Substitutions in a Minibinder Against a Sulfitobacter Protein

The target was a cytidyltransferase-like domain-containing protein from Sulfitobacter.

Target sequence: MIGHVPCRVVLTYGVFDDIGPQNSARLRHLGHLGRELIVGCATDALCLRSGIHCALPYHQRRAMLERSRFVSRVIAQECWDQLRTDIVNYNVGALALGDVPAFVELQGLGDIVQLLEMPEAAAEFSCAQTRLAS

Starting binder sequence: MSEEEKFKEYIEAAKEIFKEYGLDVDDEKFEKMISWQFYGGGDNEEERAAVLEVFIEGLRKENPKGKKLTDEQVKEIKEKMKKAFKKIESQ

Here is the predicted structure of the unmutated complex.
């Protein structure tokens, strides 16, 4: 079994304002792990509240993700509080989280989904203050 | 040539192609869209074409000069971008 996880739905989140070698490999990896890969794409409002600069508006970032052969569905990520609701609503079996803000509660999450190891992702949310200082 | 160097060369080629059709290309927004084509599609020509189509459709709807693009001009842009990618990838 070459990297295949026997679950139906894998969920991951990100901003995806661009895509580099790391995010391209991330989508490819996750797309092979389940029958479906759902990507929660950060809305413009979430990016703004998080101090994250986006050159592309949400509707374009979403549209680009929808063209990837590895992505089955894109959903809006409007807040981090939706994480557990998304897991239930989409019957998520496995969750791949990259850079997650410190305030996000991850305790007990492994009781409801399989937590996947990820290649290192860009520190989008933890580096937001650095972007404002430059 | 490293992949990062190929990407930068591809951005410049893409800018010249779009400028031939009177399209104003913004530095940051354009580069983000081209990163999706270059890295998102990778070796998959169909995905690179689909991403480029999303970008062009957006221009045709929202950009005053993009609204003037004919179907034939769109076909020409796609073909030139495909050739530019293949030339740079072979390096």
């Amino acid at each position: 079994m070459i990297g295949h996880v026997p679950c139906r739905v894998v969920l991951t989140y990100g901003v995806f304002d661009d895509i580099g070698p790391q995010n391209s490999a991330r989508l490819r990896h996750l797309g092979h792990l389940g029958r479906e890969l759902i990507v929660g794409c950060a809305t413009d409002a979430l990016c703004l509240r998080s101090g994250i600069h986006c050159a592309l508006p949400y509707h374009q970032r979403r549209a680009m993700l929808e063209r990837s052969r590895f992505v089955s569905r894109v959903i809006a990520q409007e807040c981090w509080d939706q994480l557990r609701t998304d897991i239930v609503n989409y019957n998520v079996g496995a969750l791949a989280l990259g850079d997650v803000p410190a305030f996000v509660e991850l305790q007990g999450l492994g009781d409801i989904v399989q937590l996947l190891e990820m290649p290192e992702a860009a520190a989008e949310f933890s580096c937001a203050q650095t972007r404002l200082a430059s | 040539m490293s992949e990062e160097e190929k990407f930068k060369e591809y951005i410049e080629a893409a800018k010249e192609i779009f400028k031939e059709y009177g399209l104003d290309v913004d530095d940051e927004k354009f580069e983000k869209m081209i990163s999706w084509q270059f890295y998102g599609g990778g070796d998959n020509e169909e995905e690179r074409a689909a991403v480029l189509e999303v970008f062009i459709e957006g221009l045709r709807k929202e950009n005053p000069k993009g609204k003037k693009l004919t179907d034939e001009q769109v076909k020409e842009i796609k073909e030139k971008m495909k050739k530019a990618f293949k030339k740079i990838e072979s390096q």

All structures and binding effects described here were computed, not measured.

In the first step, E28Y+V54I+E62F was compared with the starting design, the initial parent, and its predicted binding was worse. Binder Glu28, in helix 2, had hydrogen-bonded to target His53, whereas tyrosine only rested against His53 and Ala55. In binder helix 3, Ile54 kept contact with target Arg67 but exchanged Met64 for Ala63, and Phe62 remained peripheral. The substitutions were discarded.

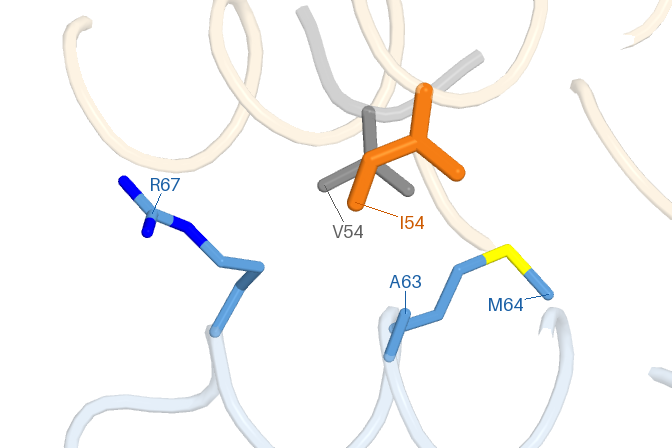
V54I near target Ala63, Met64 and Arg67, with the old side chain gray, the new one orange and target residues blue. Dashes in these pictures mark polar contacts in a single prediction; only those that persist from model to model count as bonds in the text.

With E28Y alone, modelled engagement with the target weakened. The hydrogen bond to target His53 disappeared again, and binder Lys32 lost its salt bridge to target Asp17. A carboxylate probably suited the histidine better than a bulky ring did. Glu28 stayed.

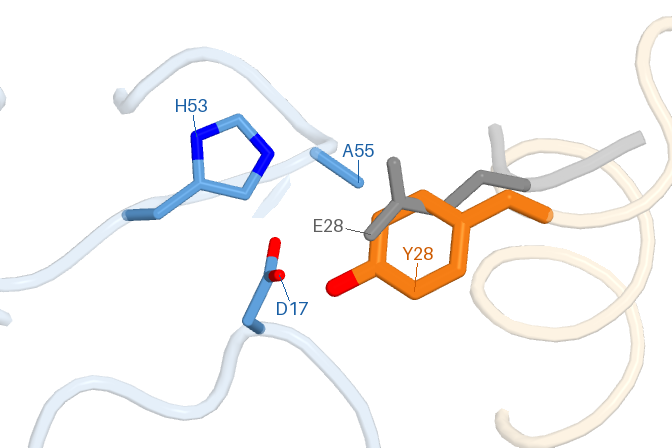
E28Y with target Asp17, His53 and Ala55.

By the model's reckoning, E3M+E28Q+Y39T bound far more weakly than the parent. No reliable complex emerged, so the new contacts were unknown. Binder Glu3, in helix 1, had made no lasting contact, but Glu28 had bonded to target His53, and Tyr39, in helix 2, had covered target Ile19, Gly20 and Pro21. Losing that charge or that ring might have contributed. The parent was retained.

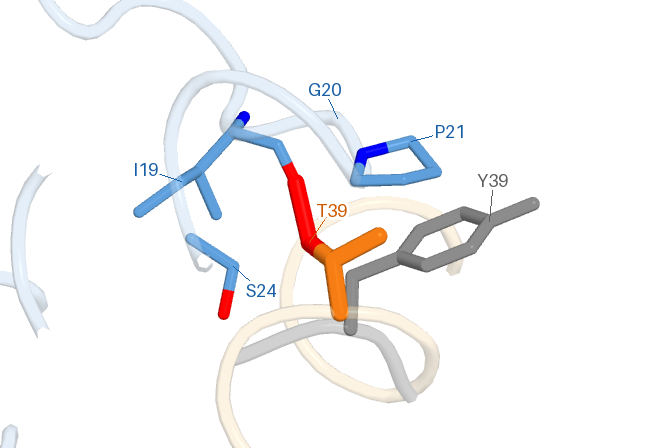
Y39T with target Ile19, Gly20, Pro21 and Ser24.

When V51I was introduced, the complex was predicted to be tighter. This residue of binder helix 3 lay against target Met64 before and after. Isoleucine's extra carbon presumably filled the space beside the nonpolar methionine more completely. This variant became the parent.

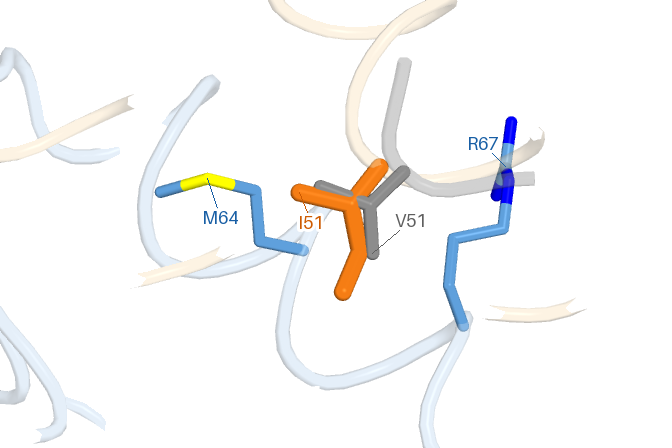
V51I with target Met64 and Arg67.

The next step, Y39H+A50I+E62M, was predicted to lower affinity sharply. Binder His39 kept tyrosine's contacts with target Gly20 and Pro21 and added a hydrogen bond from its backbone to Ser24. In binder helix 3, Ile50 met target Arg67 as alanine had, and Met62 reached target Pro57. These contacts did not explain so large a loss. None of the substitutions was kept.

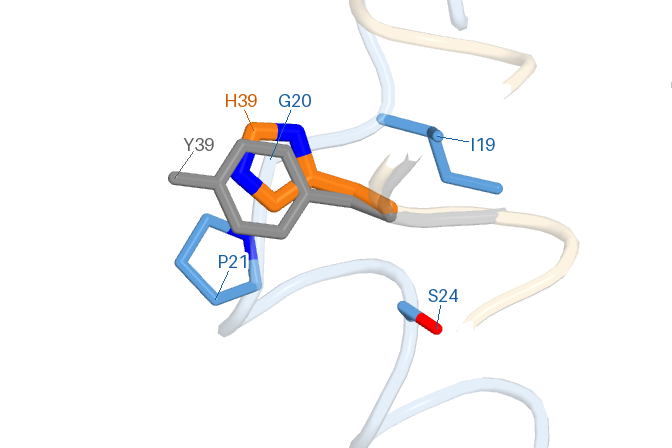
Y39H with target Ile19, Gly20, Pro21 and Ser24.

For A50R+E62W, the calculation gave a large loss in affinity. Binder Trp62 hydrogen-bonded to target His59, which glutamate had only grazed. However, Arg50 put a positive charge beside target Arg67, and binder Glu47 lost its hydrogen bond to the backbone of target Arg69. Repulsion plausibly outweighed the new bond, although neither substitution was tried alone. The parent stood.

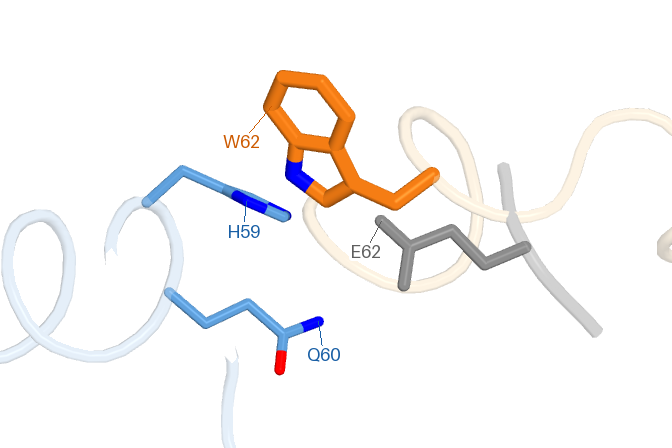
E62W with target His59 and Gln60.

W36Y was then assessed against the parent, and its predicted binding was worse. Binder Trp36, in helix 2, had nestled among target Phe16, Asp18, Ile19, Met64 and Leu65 while hydrogen-bonding to the Phe16 backbone. Tyrosine kept the bond and reached Leu56 but no longer pressed against Phe16, so the smaller ring may have filled this largely nonpolar site less well. Tryptophan was retained.

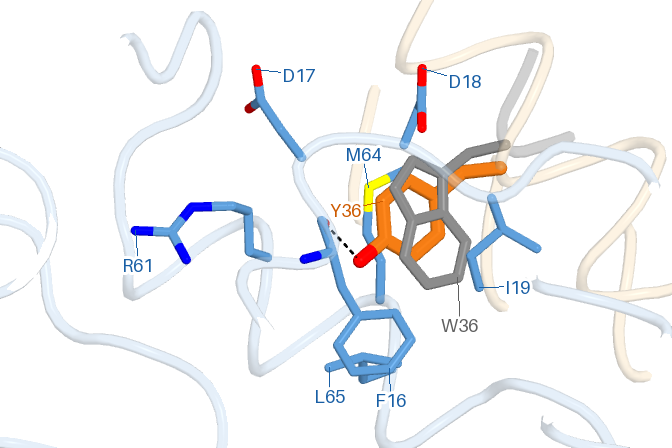
W36Y with target Phe16, Asp17, Asp18, Ile19, Arg61, Met64 and Leu65.

With D24E+S35K, modelled engagement strengthened greatly. Binder residue 24, in a loop, made no lasting target contact in either form. In binder helix 2, Ser35 had only brushed the target, whereas the long, positive Lys35 formed a salt bridge with target Asp18, replacing the one from binder Lys32. This pairing was the likelier cause, though it was not isolated. Both substitutions joined V51I in the new parent.

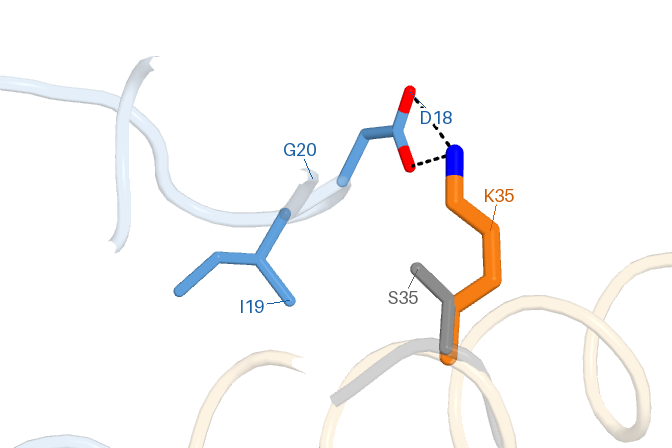
S35K with target Asp18, Ile19 and Gly20.

The model rated W36Y+K75E a far weaker binder than this parent. Binder Tyr36 kept the backbone hydrogen bond and gained target Leu56, but gave up nonpolar contact with Phe16 and Leu65. Binder residue 75, in helix 4, had no lasting target contact with either charge. The pair was dropped.

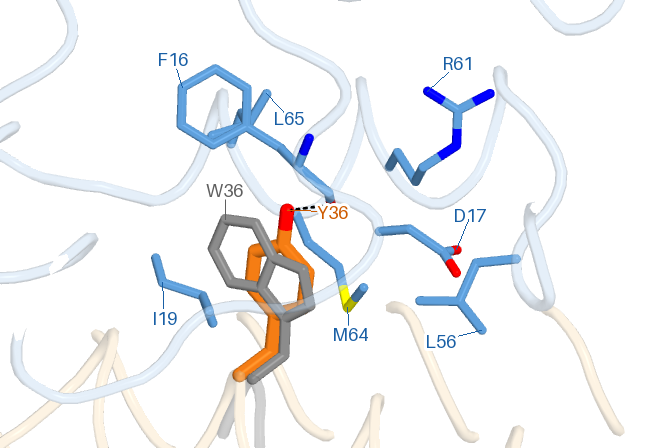
W36Y with target Phe16, Asp17, Ile19, Leu56, Arg61, Met64 and Leu65.

When W36Y was introduced alone into the same parent, the predicted complex was far weaker, so K75E had not been needed for a large loss. Here binder Tyr36 kept target Phe16 but again traded Leu65 for Leu56, consistent with incomplete filling of the site. Trp36 remained.

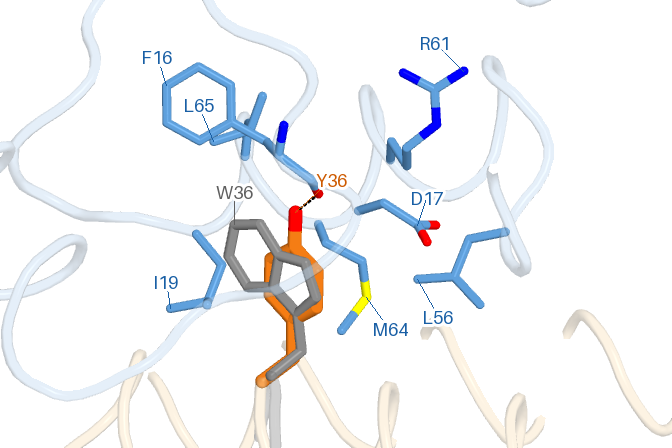
W36Y with target Phe16, Asp17, Ile19, Leu56, Arg61, Met64 and Leu65.

W36Y+Q37V was classed as affinity-lowering in the prediction. Binder Tyr36 again reached target Leu56 while losing nonpolar contact with Phe16 and Leu65. Its neighbor at position 37 made no lasting target contact as glutamine or valine, so the contacts did not explain why the loss was milder than with W36Y alone. The parent was unchanged.

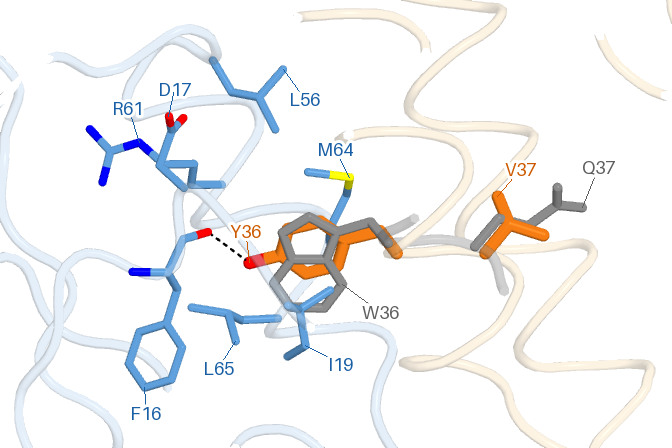
W36Y+Q37V with target Phe16, Asp17, Ile19, Leu56, Arg61, Met64 and Leu65.

For Y39F+F55W+E62M, the computed result was a loss in affinity. Binder Phe39 kept target Gly20 and Pro21 and bonded through its backbone to Ser24, but lost Ile19. In binder helix 3, Trp55 only skimmed target Gln60, as phenylalanine had, and Met62 lost glutamate's faint contact with target His59. No single cause could be assigned, and all were set aside.

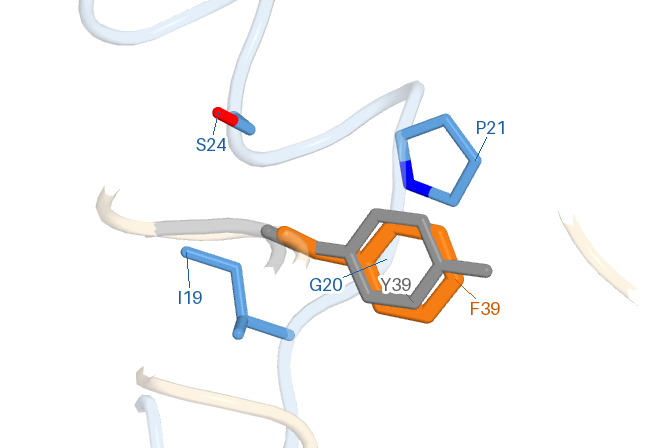
Y39F with target Ile19, Gly20, Pro21 and Ser24.

W36Y+G40L+A50G was compared with the parent, and its predicted binding was better. In binder helix 2, Gly40 had scarcely reached the target, but Leu40 lay against target Leu65 and Ser68. Binder Tyr36, a helical turn away, now touched both Leu56 and Leu65 of the target, though its ring lost Phe16. Binder Gly50 largely withdrew from target Arg67, which binder Ile51 now contacted, and binder Lys32 regained its salt bridge to target Asp18. Leucine may have filled space left by the smaller aromatic ring, but the gain belonged to the combination, which became the parent.

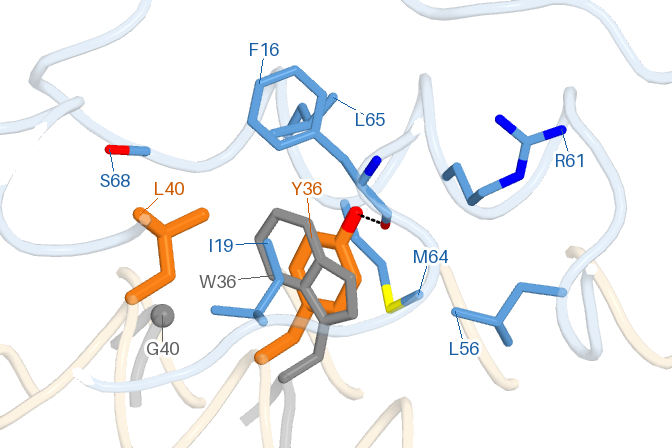
W36Y+G40L with target Phe16, Ile19, Leu56, Arg61, Met64, Leu65 and Ser68.

With L59V, modelled engagement remained about the same. Leu59, in binder helix 3, had only grazed target Gln60, and valine made no lasting contact. Gains and losses elsewhere apparently balanced, and the parent was kept.

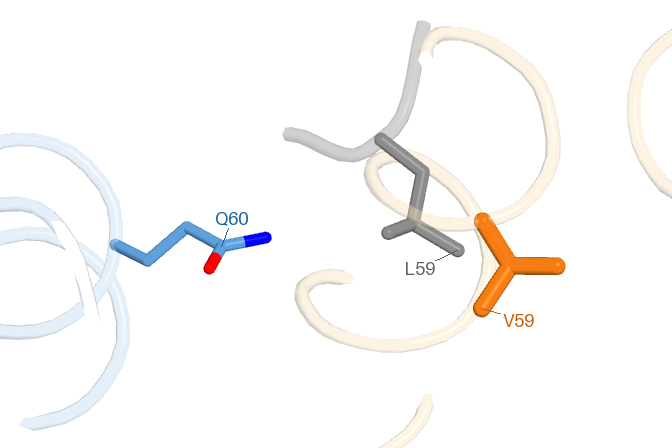
L59V with target Gln60.

By the model's estimate, F55I+G58S bound about as well as the parent. Binder Phe55 had by now settled against target Gln60 and Met64, and the smaller isoleucine gave up most of that contact. Binder Ser58, on the same helix, reached target Gln60 more fully than glycine had, and binder Glu53 gained a salt bridge to target Arg67, perhaps compensating. Neither substitution was adopted.

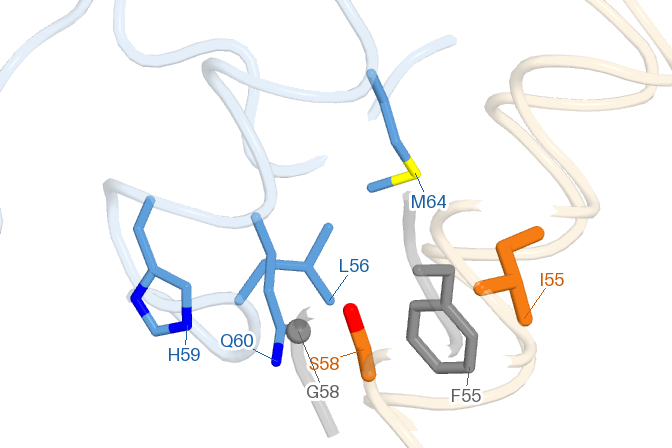
F55I+G58S with target Leu56, His59, Gln60 and Met64.

When M33W+E47K+V54Y was introduced, the predicted complex was far weaker. Trp33 in binder helix 2 and Tyr54 in helix 3 both added contact with target Gln60. However, binder Lys47, in helix 3, lost glutamate's salt bridge and hydrogen bond to target Arg69, and the bond between binder Glu28 and target His53 also vanished. Charge reversal near the target's arginines was a likely cause, though crowding by the larger rings could have contributed. The parent was retained.

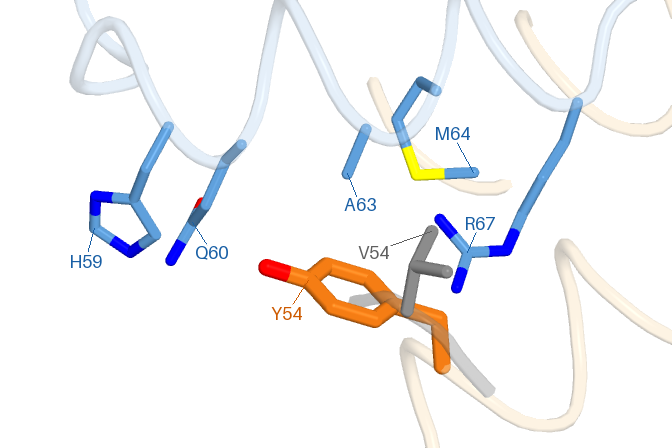
V54Y with target His59, Gln60, Ala63, Met64 and Arg67.

The best design overall carried D24E+S35K+W36Y+G40L+A50G+V51I. It had a confidently modelled interface and was predicted to bind far better than the starting design.

Final binder sequence: MSEEEKFKEYIEAAKEIFKEYGLEVDDEKFEKMIKYQFYLGGDNEEERAGILEVFIEGLRKENPKGKKLTDEQVKEIKEKMKKAFKKIESQ

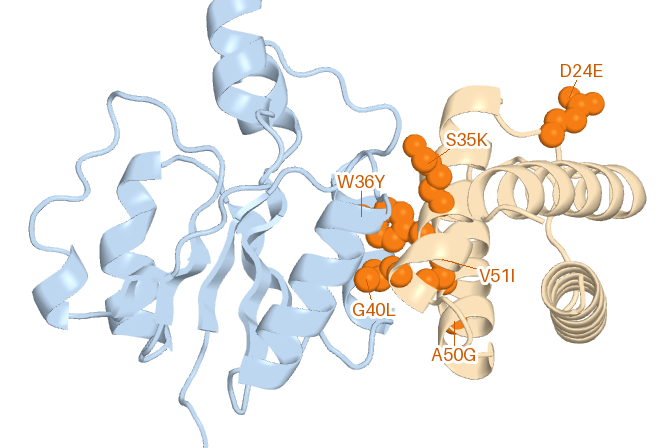
The whole final complex, with the target pale blue, the binder pale orange and side chains that differ from the start as orange spheres.

The predictions favored a nonpolar center flanked by complementary charges. At the center, an aromatic residue at binder position 36 hydrogen-bonded to the target's Phe16 backbone and covered Ile19, Met64 and Leu65. Tryptophan was preferred there unless tyrosine came with Leu40 and Gly50. Binder Ile51 suited target Met64, supported by Met33, Val54 and Phe55, while binder Tyr39 covered the target loop at Ile19 and Gly20.

Around this center, the predictions favored binder lysines at 32 and 35 facing target Asp17 and Asp18, glutamate at 28 for target His53, and glutamate at 47 for target Arg69. They disfavored tyrosine at binder position 28 and, with less certainty because the substitutions came in groups, replacement of Tyr39, positive charge at 47 or 50, and added bulk at 33, 50, 54 or 62.